Reading a minibinder interface, step by step

The target is an ABM domain-containing protein from Candidatus Heimdallarchaeota archaeon LC_3, possibly a single domain of it. The site spans a helical stretch, a loop and the strand that follows, and the binder is an 82-residue helical miniprotein. All structures and outcomes here come from computation, not from experiment.

Target sequence: MVHITISYSVEDYDKWNSTFNFHSETRKKAGCLSATVYVNPDDRNSLNILFEWDSKENFNKFLSNPELKEGMAKSGLTSQPTIKFWDLHKE

Starting binder: MLIEEAYKELKKEDFTKGDLYYVMLLFSVYAYEKGKLSKKLEKKYEKKFQKIAKAINEGKSIEEARKLLKEALEKFEEEVNN

Structure prediction before any mutation:
Amino acid sequence: MVHITISYSVEDYDKWNSTFNFHSETRKKAGCLSATVYVNPDDRNSLNILFEWDSKENFNKFLSNPELKEGMAKSGLTSQPTIKFWDLHKE
Amino acid sequence: MLIEEAYKELKKEDFTKGDLYYVMLLFSVYAYEKGKLSKKLEKKYEKKFQKIAKAINEGKSIEEARKLLKEALEKFEEEVNN
Repeated sequence: MVHITISYSVEDYDKWNSTFNFHSETRKKAGCLSATVYVNPDDRNSLNILFEWDSKENFNKFLSNPELKEGMAKSGLTSQPTIKFWDLHKE
Repeated sequence: MLIEEAYKELKKEDFTKGDLYYVMLLFSVYAYEKGKLSKKLEKKYEKKFQKIAKAINEGKSIEEARKLLKEALEKFEEEVNN
């Protein structure tokens, strides 16, 4: 299991959220175990999304999925996405 | 491979803003994997990509952004493989 954060900003949160939720089943079938969306309390168009994936290999494979490309094209990003990989520190 | 997919997108005839950010995402994952060898290099190219994103938001053409992104990716790959 891998823990990943991806942060970026968007033009319109509601448009992004609709697109993001539309693709949730495709992410799940690809190996996404959970997705938790955080927004900046002072700017809800500034997002930080915490993902849990069953493996790094499945996450990397999903990056080539045409549905991801389609979703990103419709999501209205306004900044470079920043990605970080994490380990869970708890027992 | 993520890097090969990024180059494929950079060659598209109909290159869009969405394609730009998709390539930046692919690069971020690729750079993270290579950053186990050089964190300093990873940070350098993150800053370059942030400047490209800012420029496109400020009205710079998508074609200029594509060119700059391709150059940055090629240079990063050259530096991590040497």

Each step mutates the binder and is compared with the parent sequence, the best design up to that point.

Step 1. Binder Y21 lies against target loop residues L77 to Q80, V29 against target F59, L63 and I83, and Q50 hydrogen-bonds to target Q80. What follows from Y21->F, V29->A and Q50->E, plus E58->K away from the interface?

Result: Predicted affinity is higher, and this becomes the parent sequence. F21 keeps target L77, T78 and S79, while A29 withdraws and binder L25 and S28 reach target I83. A smaller residue at 29 may let the helix settle against the strand, though no mutation is isolated.

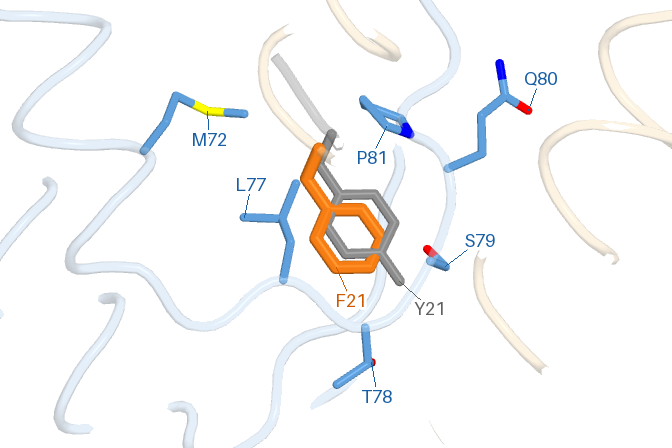
Y21->F beside target L77 to P81, with the old side chain gray, the new one orange and target residues blue. Here and below, any dashes link polar atoms that lie close in one sampled model; the text follows the consensus of the predictions, so the two can differ.

Step 2. Y22 hydrogen-bonds to the backbone of target L63 and touches target K69 and M72. M24 covers target Q80 and P81, and K36 sits near target K56. How do Y22->W, M24->L and K36->L fare?

Result: The modelled interaction gets much weaker. W22 adds target L68 but lacks the hydrogen bond, and L24 loses target P81. These losses may outweigh removing the like-charge pairing at 36.

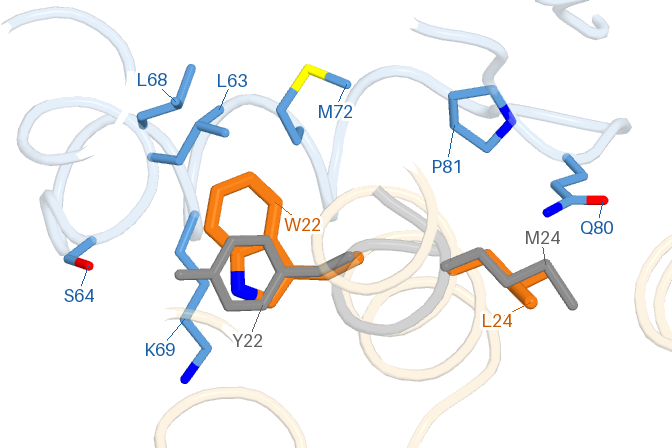
Y22->W and M24->L with target L63, K69, M72, Q80 and P81.

Step 3. E5 grazes target S64 and K69, E9 forms a salt bridge with that lysine, and F21 and E50 meet the target loop. What about E5->S, E9->K, F21->L and E50->S?

Result: This is a far poorer predicted binder, and it cannot be placed reliably. Charge repulsion at 9 and thinner packing at 21 are plausible causes.

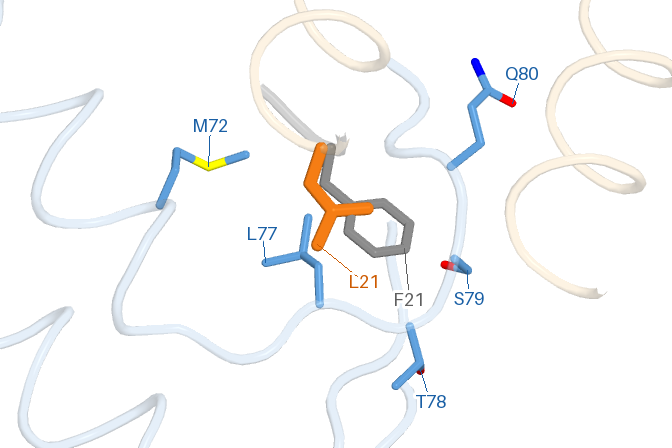
F21->L, overlaid on the parent's pose, near target L77 to Q80.

Step 4. E9 pairs with target K69, and F21 rests on target L77, T78 and S79. What do E9->N and F21->M do?

Result: Predicted affinity is lower. N9 replaces the salt bridge with a neutral hydrogen bond, and M21 loses target S79. Both substitutes probably grip less firmly.

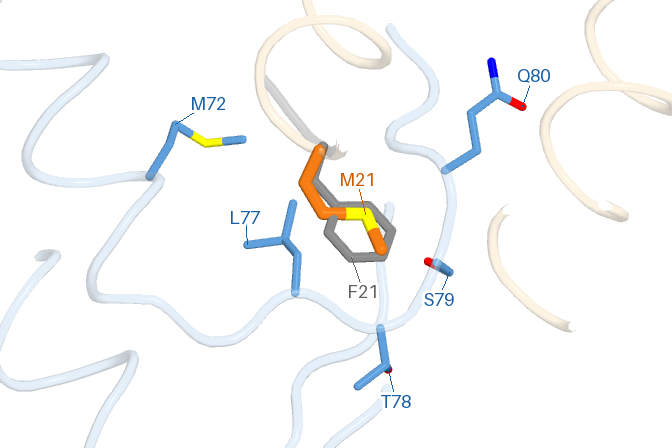
F21->M near target M72 and L77 to Q80.

Step 5. M24 touches target Q80 and P81, and F49 also meets that glutamine. How does the binder respond to M24->L and F49->W?

Result: The pair is expected to reduce affinity sharply. Both still touch target Q80, but L24 again misses target P81. Branched leucine may fit less well than flexible methionine, although tryptophan's bulk could also matter.

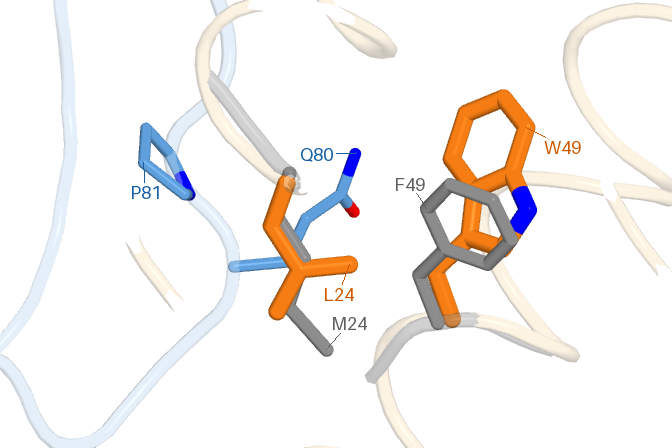
M24->L and F49->W beside target Q80 and P81.

Step 6. L2 leans on target L63, and E50 hydrogen-bonds to the backbone of target Q80. What is the effect of L2->R and E50->L?

Result: The modelled interaction gets weaker. R2 trades its nonpolar contact for a hydrogen bond to target S64, and L50 only brushes target Q80. The new bond apparently does not cover the losses.

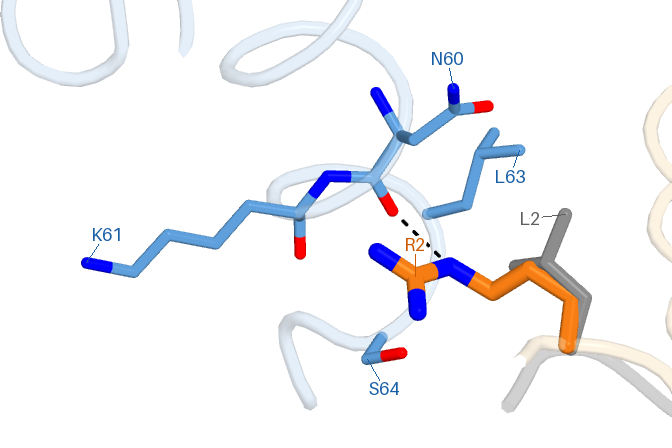
L2->R near target N60, L63 and S64.

Step 7. Y22 bonds to the backbone of target L63, Y32 lies on target K84 and F85, and A53 meets target S79. What happens with Y22->F, Y32->F and A53->R?

Result: Predicted affinity is much lower, with no dependable binding arrangement. Position 22 loses its hydroxyl, and arginine may crowd a space that suits alanine.

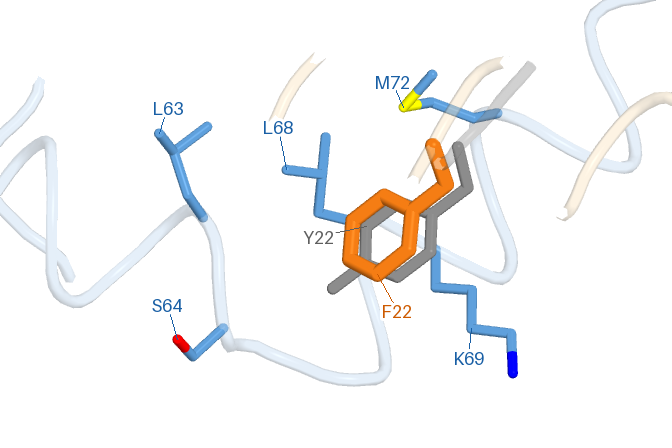
Y22->F near target L63, K69 and M72.

Step 8. F21 contacts target L77 to S79, while N57 touches target T78 and hydrogen-bonds to its backbone. How do F21->R and N57->H compare?

Result: The variant is a much poorer predicted binder. R21 gains a salt bridge to target E11 and bonds to the backbones of target A73 and L77, but leaves target T78 and S79. H57 loses the hydrogen bond. The new polar contacts may not repay the cost of burying a charge.

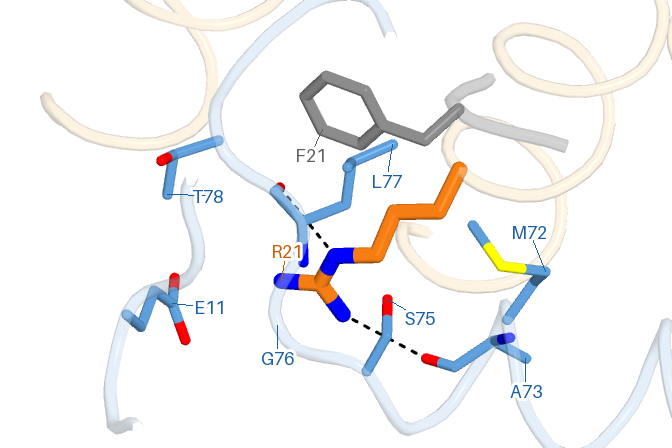
F21->R among target E11, A73, G76 and L77.

Step 9. Y32 rests on target K84 and F85, and binder V80 has no lasting target contact. What comes of Y32->L and V80->I?

Result: The modelled interaction gets stronger, and both mutations join the parent sequence. L32 sits on target I83 and F85, a nonpolar pair that plausibly suits leucine, although binder E50 loses its hydrogen bond. I80 could contribute through the binder's own fold.

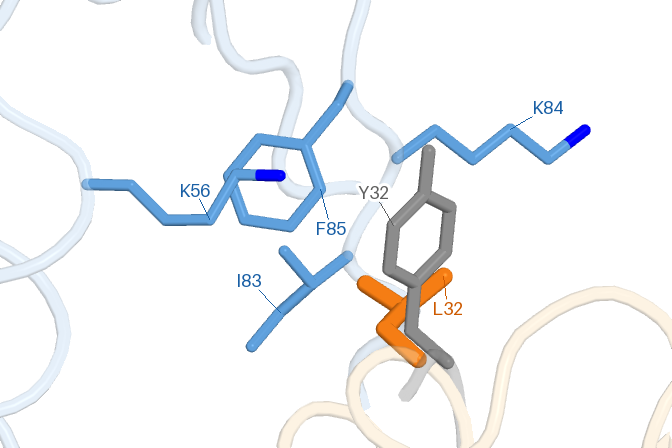
Y32->L beside target I83, K84 and F85.

Step 10. E5 only skims target S64, while I3 and E13 make no stable target contact. What do I3->L, E5->I and E13->P bring?

Result: This is a better predicted binder and the new parent sequence. I5 now rests against target S64, and the backbone of binder E46 bonds to target Q80. Closer packing may help, as may a loop stiffened by proline.

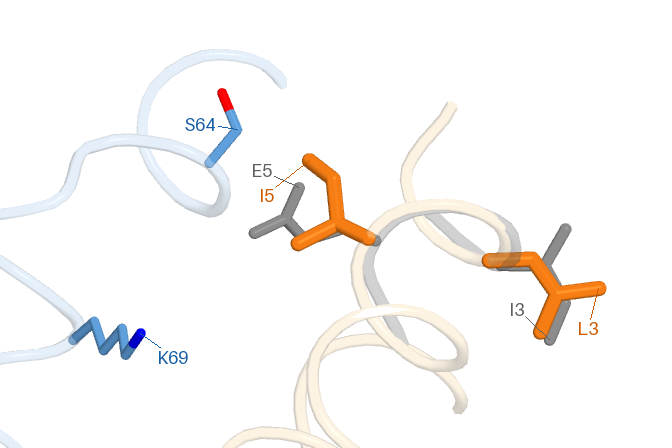
E5->I and I3->L with target S64 and K69.

Step 11. G18 lies just within reach of target M72 and A73, while Y45 and K47 do not engage the target. What about G18->A, Y45->K and K47->R?

Result: Predicted affinity is essentially unchanged, so the parent sequence stays. A18 meets target A73, while binder N57 loses its packing against target T78. These small shifts may cancel.

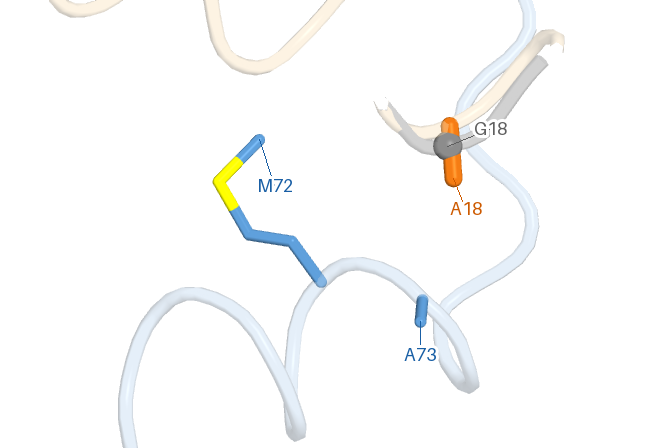
G18->A beside target M72 and A73.

Step 12. E9 pairs with target K69, with K12 and D19 nearby, and E46 contacts target Q80. How do E9->K, K12->F, D19->E and E46->R fare?

Result: They are expected to reduce affinity greatly. R46 adds hydrogen bonds along target Q80 to T82, but K9 turns the salt bridge into a likely repulsion, which may dominate.

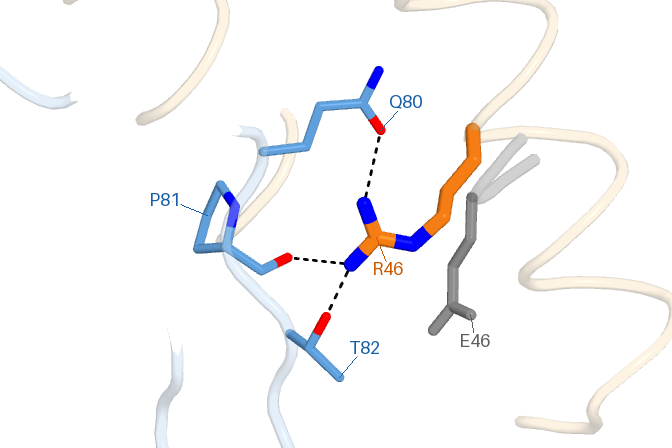
E46->R beside target Q80, P81 and T82.

Step 13. K12 is near target K69, F21 lies on the target loop, and L25 spans target L63, M72, P81 and I83. What follows from K12->E, F21->L and L25->I?

Result: The modelled interaction gets far weaker. L21 retains only target L77, and I25 exchanges target L63 for target I6. Binder D19 gains a salt bridge to target K69, but the central packing probably matters more.

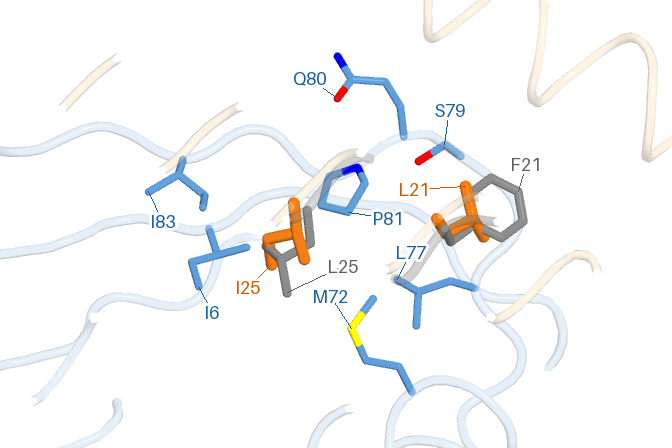
L25->I and F21->L with target I6, M72, L77, P81 and I83.

Step 14. I5 touches target S64, K12 neighbours target K69, F21 covers the target loop, and Y22 meets target L63, K69 and M72. What do I5->Q, K12->E, F21->Q and Y22->N do?

Result: Predicted affinity is far lower. Q21 bonds to the backbone of target L77 but abandons target T78 and S79, and N22 keeps only target K69. Small amides likely cannot replace the rings' broad surfaces.

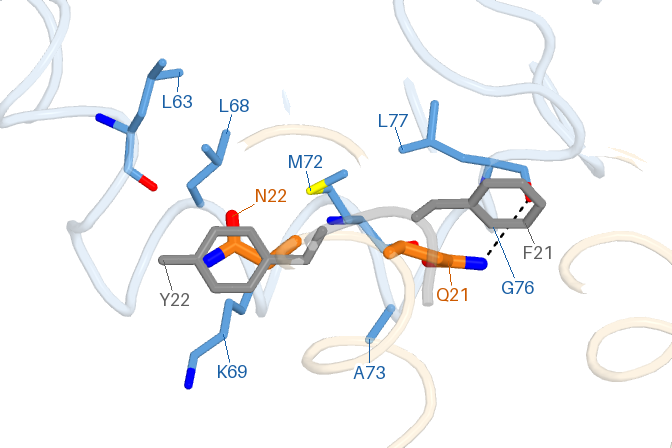
F21->Q and Y22->N among target L63, K69, M72 and L77.

Step 15. Y22 and L25 both contact target L63 and M72, K12 is near target K69, and E46 meets target Q80. What is the effect of K12->Y, Y22->R, L25->R and E46->D?

Result: This is a much poorer predicted binder, without a trustworthy placement. Two arginines facing a largely nonpolar patch are the likeliest cause.

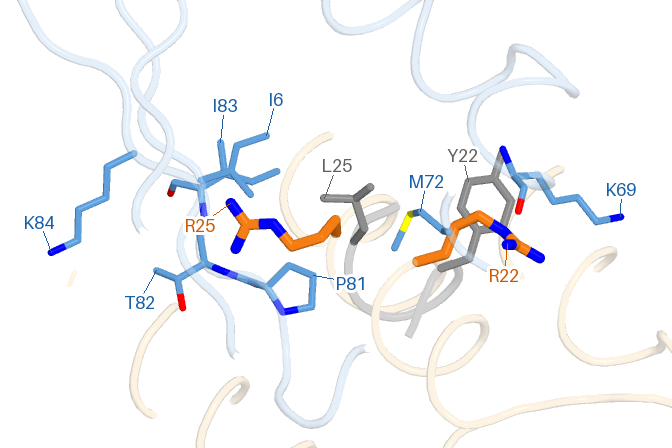
Y22->R and L25->R, overlaid on the parent's pose, near target K69, M72, P81 and I83.

Step 16. Y22 hydrogen-bonds to the backbone of target L63, and A29 lightly touches target N60, L63 and I83. What happens with Y22->F and A29->G?

Result: The modelled interaction gets weaker. F22 keeps target K69 and M72 and adds target L68, but cannot make the hydrogen bond. That suggests the hydroxyl matters, though glycine may also loosen the helix.

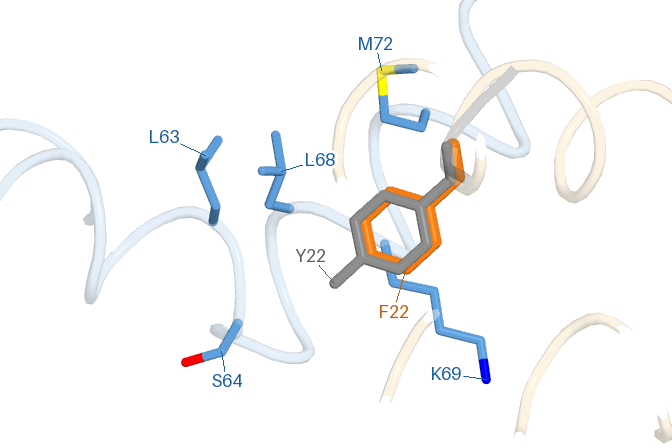
Y22->F beside target L63, L68, K69 and M72.

Step 17. F21 lies on target L77 to S79, E46 and E50 are at target Q80, and N57 bonds to target T78. How do F21->Y, E46->Y, E50->Q and N57->D compare?

Result: Predicted affinity is lower. Both tyrosines add packing and hydrogen bonds, yet D57 lets go of target T78, and binder K17 loses its salt bridge to target E11. Those losses may outweigh the gains.

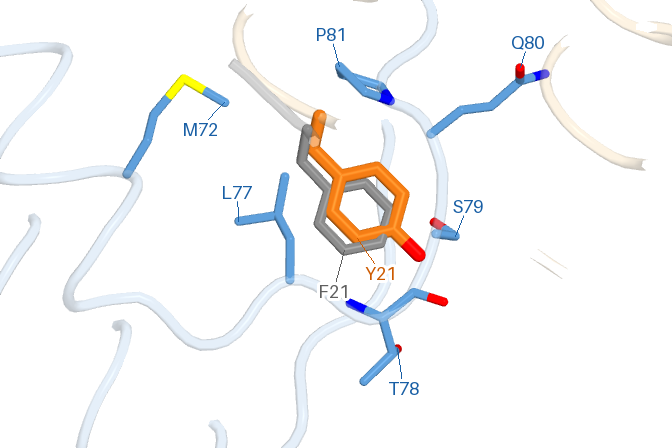
F21->Y beside target L77 to P81.

The best design combines steps 1, 9 and 10. It is a far better predicted binder than the start, with a confidently modelled interface.

Final binder: MLLEIAYKELKKPDFTKGDLFYVMLLFSAYALEKGKLSKKLEKKYEKKFEKIAKAINKGKSIEEARKLLKEALEKFEEEINN

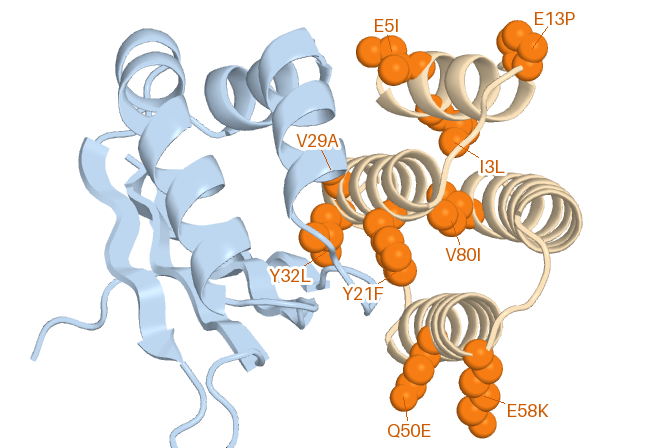
The final complex, with the target pale blue, the binder pale orange and the side chains that differ from the start as orange spheres.

Because the mutations come in groups, the lessons for each position are inferences. The predictions favor a mostly nonpolar centre on the binder's second helix. It uses phenylalanine at 21 against target L77 to S79, and tyrosine at 22 to cover target K69 and M72 while bonding to the backbone of target L63. Methionine suits 24, leucine suits 25 and 32 over the target's hydrophobic side chains, and alanine suits 29.

Around that centre, the predictions favor nonpolar residues at binder positions 2 and 5, glutamate at 9 facing target K69, and asparagine at 57 for the backbone of target T78. They disfavor lysine at 9, arginine in the central patch, loss of the ring at 21 or the tyrosine at 22, and extra polar contacts bought at the expense of existing packing.